# Mutating a minibinder against a lytic transglycosylase domain

The target was a lytic transglycosylase domain-containing protein from Pseudomonadota. Enzymes of this family cut the glycan strands of the bacterial cell wall.

Target sequence: MIDLPPASPPVAPYTAAINRETCVLQAAAHYRAHPDLVRAIIRTEKGTTGKVSYNKNGSFDMGLMQINSVHLTDFKKFNISRDMLVNNECLNIFIGTYLLRRGMLGTEDFWKGVGNYHSTTPEKNALYKQRVWENLKVIQGRK

Starting binder, 64 residues: MTKKEAKKVIKAYVKDDMDLFGYALSGEPRDKKIFKRKLNKKSGENYTDEDVDKIDKVLHEQFE

The site combined a hydrophobic, largely helical surface, including target Phe110, Trp111, Trp133 and Leu136, with polar residues such as His34, Arg101 and Glu108. The starting binder laid its second helix across it, using Met18, Phe21, Leu25 and Ser26. Binder Glu28 and Arg30 added salt bridges, and the fourth helix reached the region around target His34.

None of these binders was made or assayed; all structures and binding effects are predictions. Each mutant was compared with its parent, the best design up to that point.

## M18I

M18I underperformed the parent in silico. Binder Met18 had rested against target Trp111, Lys129, Gln130 and Trp133, with a backbone hydrogen bond to Trp111. The mutant could not be placed reliably, so there were no new contacts to inspect. Isoleucine is shorter and branches near the backbone, and probably could not follow this surface as flexible methionine did.

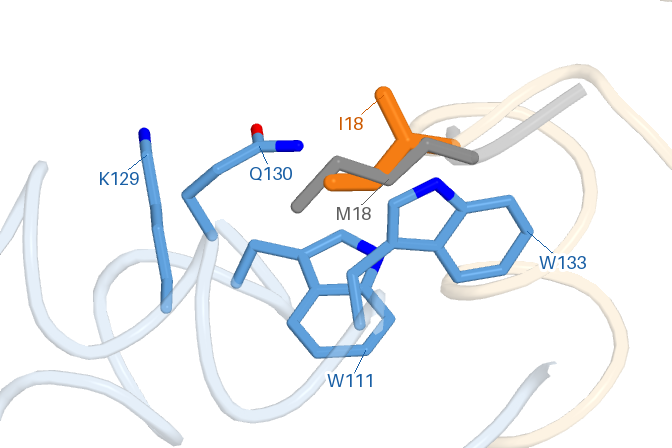
Binder M18I beside target Trp111, Lys129, Gln130 and Trp133, with the old side chain in gray, the new one in orange and target residues in blue. The close-ups each come from a single predicted structure, whose polar contacts are dashed; the text goes by what most predictions agree on, which may be fewer bonds.

## D19L and F63H

Together, D19L and F63H came out about level with the parent. Binder position 19 only grazed target Trp111, whether as aspartate or leucine. In the fourth helix, Phe63 had covered target His34, Pro35, Asp36 and Arg39, whereas histidine lay against target Lys143. The phenylalanine's contacts therefore looked dispensable, but neither mutation was kept.

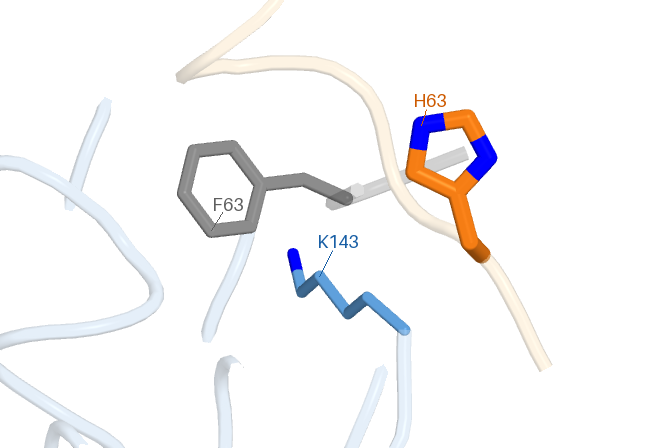
Binder F63H near target Lys143, with the old binder superimposed on the new pose.

## R30K and Q62R

The mutant carrying R30K and Q62R roughly matched the parent and was set aside. Binder Arg30 had formed a salt bridge with target Glu108, which lysine merely brushed. Binder Gln62 had made a backbone hydrogen bond to target Lys143; arginine instead paired with target Asp36, while bringing its positive charge near Lys143. Gains and losses may have cancelled.

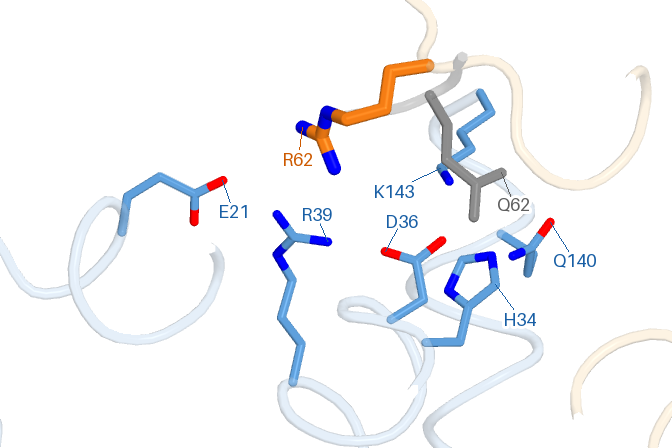
Binder Q62R among target residues including His34, Asp36, Arg39 and Lys143.

## K15D

K15D outperformed the parent in silico by a wide margin and was carried forward. Lys15, in the binder's first helix, had made only glancing contact with target Trp133 and Lys137. Asp15 gained a backbone hydrogen bond to target Arg142, while binder Phe63 left target His34 and Asp36. With target Lys137 and Arg142 nearby, reversing the charge plausibly turned repulsion into attraction.

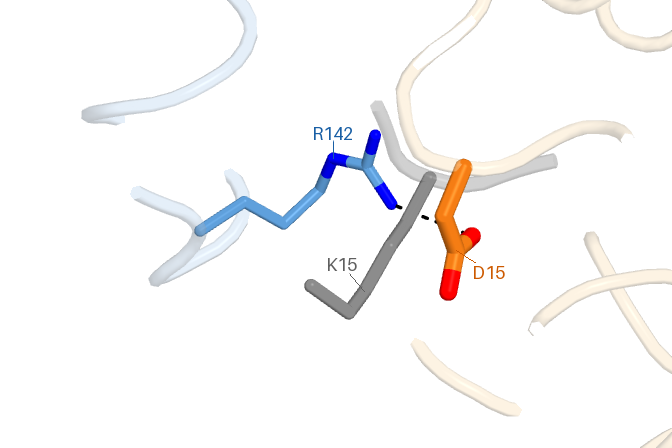
Binder K15D with target Arg142.

## D15V and L25N

Combining D15V with L25N gave a mutant that greatly underperformed in silico. In the parent, binder Asp15 bonded to target Arg142 and binder Leu25 leaned on target His34; the mutant had no dependable pose. Valine removed the recently added negative charge, and asparagine put a polar amide on the second helix's contact face. Either could have been responsible.

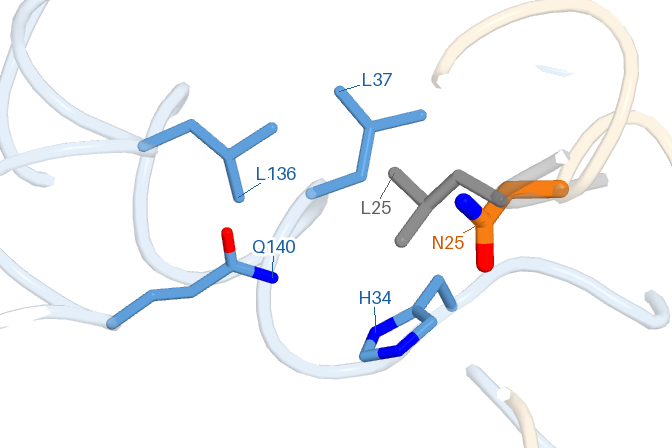
Binder L25N with target His34, Leu37, Leu136 and Gln140.

## G22M and L25M

G22M with L25M also underperformed heavily in silico. Binder Gly22 had sat just within reach of target Phe110 and Trp111, where a long side chain might prevent the helix from seating. Methionine at binder position 25 kept the hydrophobic character next to target His34 but changed the shape. Crowding seemed likely, although the modelled complex was too uncertain to confirm it.

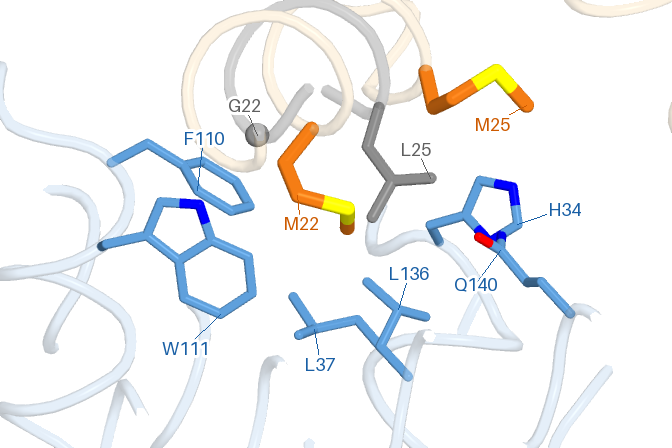
Binder G22M and L25M with target His34, Leu37, Phe110, Trp111, Leu136 and Gln140.

## D16Q and R30N

With D16Q and R30N, the binder fell far short of its parent in silico. Loop position 16 had no lasting target contact in either form. Arg30, in the binder's third helix, had lain along target Glu108 and hydrogen-bonded to the backbone of target Thr107, whereas the shorter asparagine scarcely reached Glu108. Binder Phe63 regained target His34. Lost reach at position 30 was the visible explanation, though removing the charge at 16 may also have mattered.

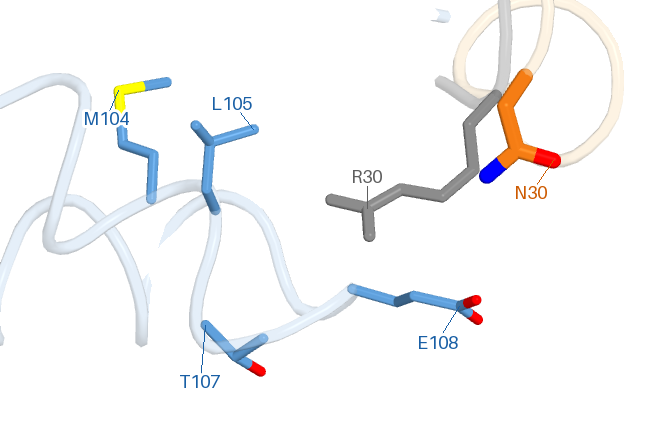
Binder R30N with target Met104, Leu105, Thr107 and Glu108.

## G22W and E28Y

The pair G22W and E28Y severely underperformed in silico. Glu28, in a binder loop, had made salt bridges with target Arg32 and Arg101, which neutral tyrosine cannot replace. Tryptophan meanwhile introduced the largest side chain where glycine had approached target Phe110 and Trp111. No trustworthy pose emerged, leaving crowding and lost charge pairing as possible causes.

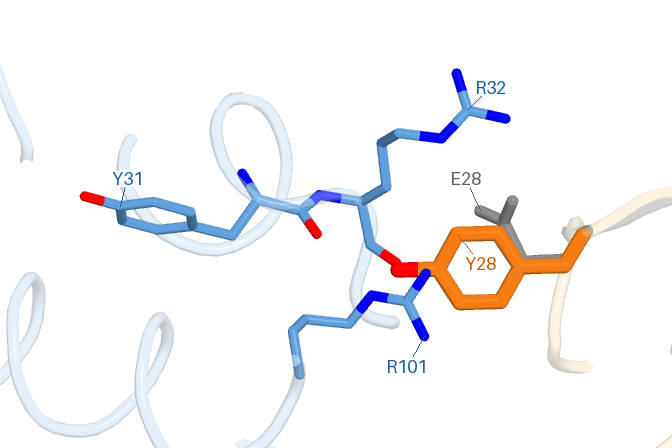
Binder E28Y with target Tyr31, Arg32 and Arg101, the mutant superimposed on the parent's pose.

## S26A

S26A underperformed the parent in silico by a large margin. Serine and alanine at this second-helix position both sat against target Phe110, and binder Leu25 even gained contact with target Leu136. The contacts did not explain the result. Since only a hydroxyl was removed, that group presumably had a role they did not capture.

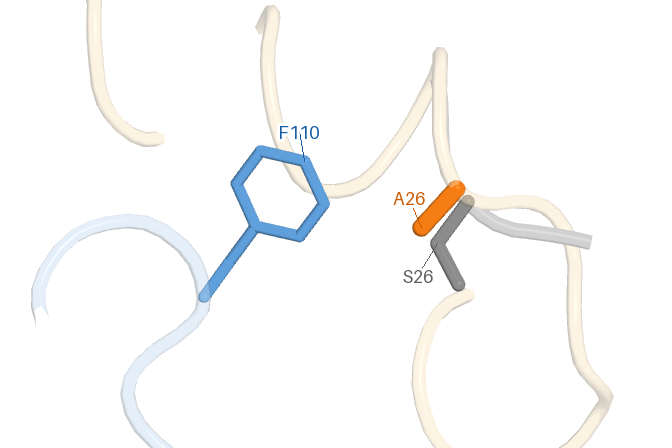
Binder S26A beside target Phe110.

## F21Y and F63H

F21Y together with F63H outperformed the parent in silico, and both were kept. Binder Tyr21 preserved the ring's contacts with target Trp133, Leu136 and Arg142 and now hydrogen-bonded to target Gln140. Tyrosine suits such a boundary between hydrophobic and polar surface. Binder Phe63 had by now been resting on target Gln140, and histidine reached Arg142 as well; binder Leu25 also picked up target Leu136. The new hydrogen bond was an attractive explanation, but F21Y was never examined alone.

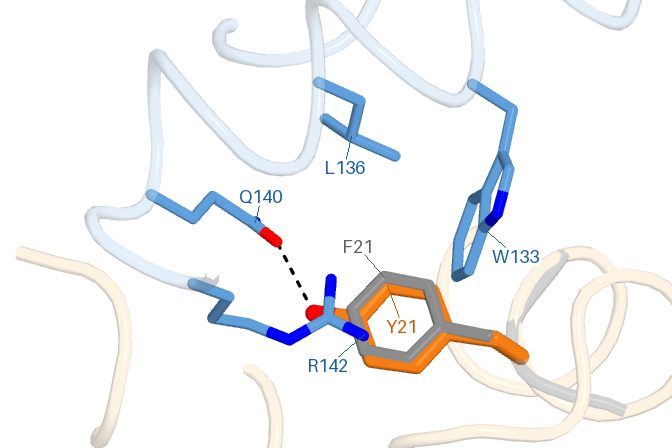
Binder F21Y with target Trp133, Leu136, Gln140 and Arg142.

## Y21G and H60N

Introducing Y21G and H60N made the binder underperform sharply in silico. Glycine gave up the tyrosine's packing and hydrogen bond, leaving only faint contact with target Trp133 and Arg142, and it may also have loosened the helix. Asn60, in the binder's fourth helix, hardly met target His34, on which histidine had rested. Nearby, binder Leu25 replaced Ser26 against target Phe110. Losing the tyrosine ring was the larger structural change, though the two effects could not be separated.

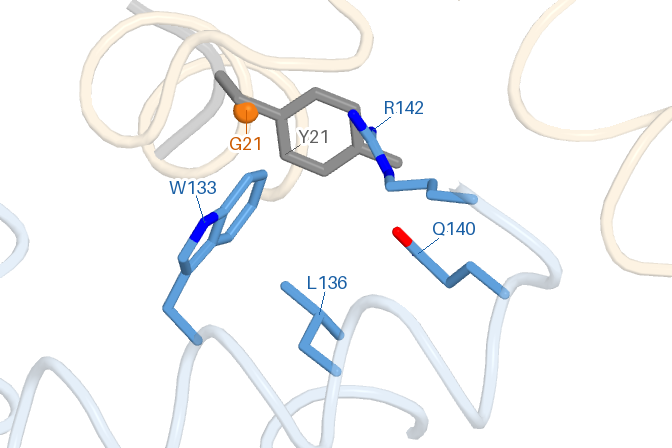
Binder Y21G with target Trp133, Leu136, Gln140 and Arg142.

## M18A and H63L

The M18A and H63L mutant greatly underperformed its parent in silico. Binder Ala18 retained the backbone hydrogen bond to target Trp111, but its methyl group packed only against Trp133, vacating most of methionine's footprint. Binder Leu63 stayed on target Gln140 and lost histidine's contact with Arg142. The salt bridge from binder Glu28 to target Arg101 also disappeared, as did the packing of binder His60 against target His34. The result was consistent with a need for length at position 18.

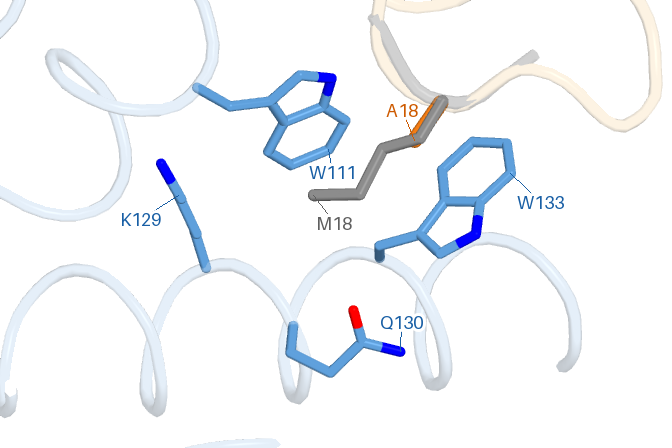
Binder M18A with target Trp111, Lys129, Gln130 and Trp133.

## G22V and H63N

G22V plus H63N strongly underperformed in silico. Binder Val22 pressed against target Leu37, Phe110 and Trp111, and binder Asn63 hydrogen-bonded to target Gln140 and Arg142, but the whole binder shifted. Its Asp15 gained a salt bridge to target Arg142, while its Met18, Ser26 and Glu28 lost interactions with target Gln130, Phe110 and Arg101, respectively.

New contacts thus did not guarantee a better design. Every replacement of Gly22 had fared poorly, suggesting that the helix needed a close approach there, although each came with a second mutation.

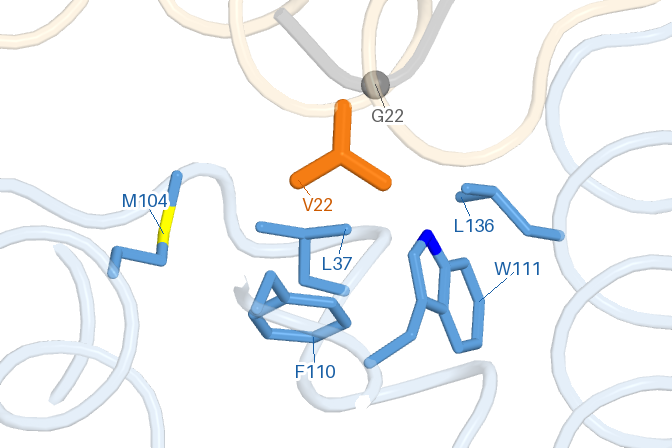
Binder G22V with target Leu37, Met104, Phe110, Trp111 and Leu136.

## A12E and H63L

A12E combined with H63L outperformed the parent in silico and became the new parent. Position 12, in the binder's first helix, made no persistent target contact before or after. Binder Leu63 again kept only target Gln140, and again binder Glu28 lost its bridge to target Arg101 and binder His60 eased away from target His34.

These contacts did not account for the gain; glutamate might have acted through longer-range attraction or helix stability. Because the same losses were tolerated here, M18A became the likelier cause of the earlier setback with H63L.

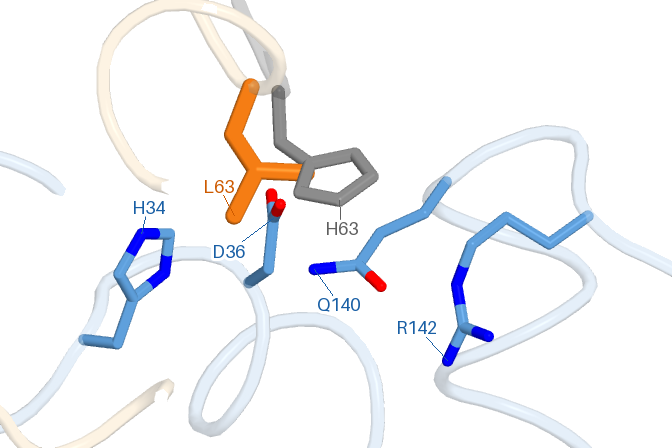
Binder H63L with target His34, Asp36, Gln140 and Arg142.

## M18I in the later parent

Repeated in this background, M18I again underperformed in silico. This time the pose could be read: binder Ile18 held the backbone hydrogen bond and its packing against target Trp111 and Trp133, but no longer reached target Lys129 or Gln130. This single mutation supported the idea that hydrophobicity alone was insufficient and that methionine's length mattered.

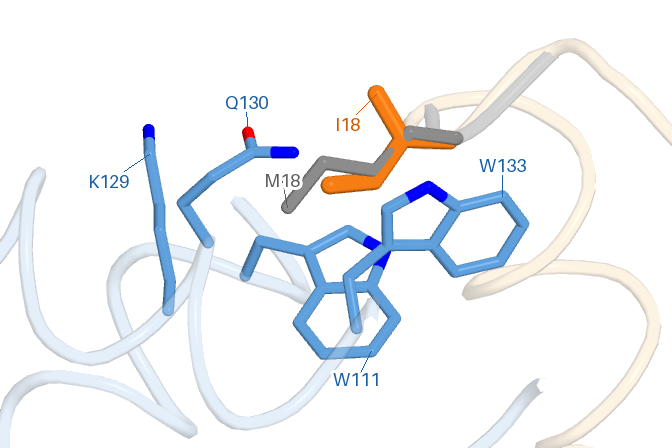
Binder M18I in the later parent, with target Trp111, Lys129, Gln130 and Trp133.

## Y23A and H60R

Y23A with H60R left the mutant far behind its parent in silico. Tyr23, in the binder's second helix, had lain against target Phe110 and hydrogen-bonded to the backbone of target Glu108 and Phe110; alanine made no stable contact. Binder position 60 only skimmed target His34 as either residue. Binder Asp15 and Tyr21 also lost their hold on target Arg142, although Glu28 recovered target Arg101 and Leu63 met target His34. The tyrosine may have helped orient the binder, but an effect of the added arginine could not be excluded.

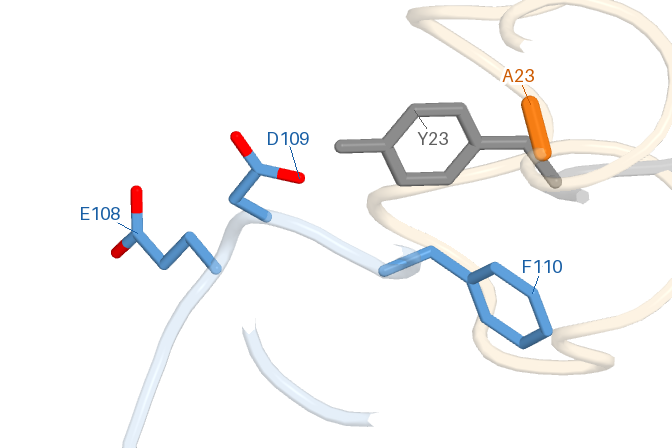
Binder Y23A with target Glu108, Asp109 and Phe110.

## D15Q and L25R

The combination of D15Q and L25R underperformed in silico by a wide margin. Glutamine removed the negative charge near target Arg142, and arginine placed a long, charged side chain where leucine had nestled against target His34 and Leu136. The mutant could not be positioned with confidence. As with D15V and L25N, either change might have been enough.

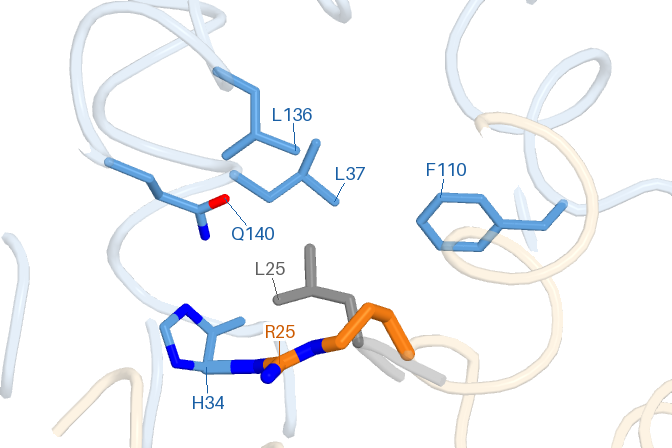
Binder L25R with target His34, Leu37, Phe110, Leu136 and Gln140.

## A12E, K15D, F21Y and F63L

The best design of the series carried A12E, K15D, F21Y and F63L, the last by way of histidine. It far outperformed the starting binder in silico, and its interface was predicted with confidence.

Final binder sequence: MTKKEAKKVIKEYVDDDMDLYGYALSGEPRDKKIFKRKLNKKSGENYTDEDVDKIDKVLHEQLE

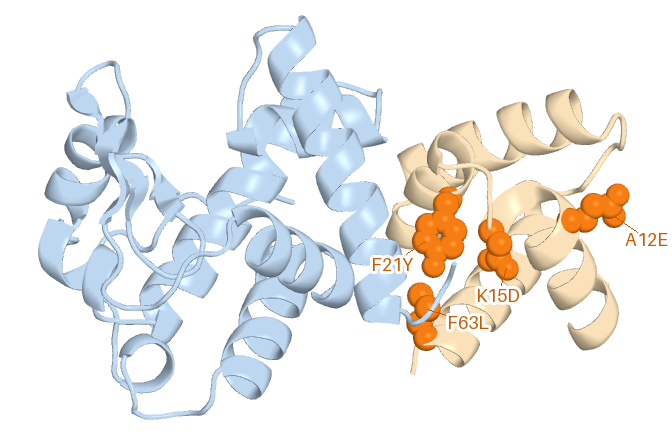
The final complex, with the target in pale blue, the binder in pale orange and the side chains changed by A12E, K15D, F21Y and F63L as orange spheres.

## What the predictions favored

The modelled interface rested on the binder's second helix. The predictions favored a long, flexible methionine at position 18 against target Trp111 and Trp133, and serine at 26 beside target Phe110. Just before that helix, they preferred aspartate to lysine at 15, near target Arg142. Single mutations supported all three choices.

Paired mutations suggested the rest less firmly: tyrosines at binder positions 21 and 23 to combine packing with hydrogen bonds, glycine at 22 for a close approach, and leucine at 25 against target His34 and Leu136. At the edge, they favored glutamate at 28 facing target Arg32 and a long, basic side chain at 30 reaching toward target Thr107 and Glu108. Binder position 63 accepted several side chains, with leucine favored in company with Glu12.

The changes to avoid, on these predictions, were shortening binder Met18, removing the hydroxyl of Ser26, adding bulk at 22, stripping the rings from 21 or 23, putting polar groups at 25, and giving up the charges at 15, 28 or 30.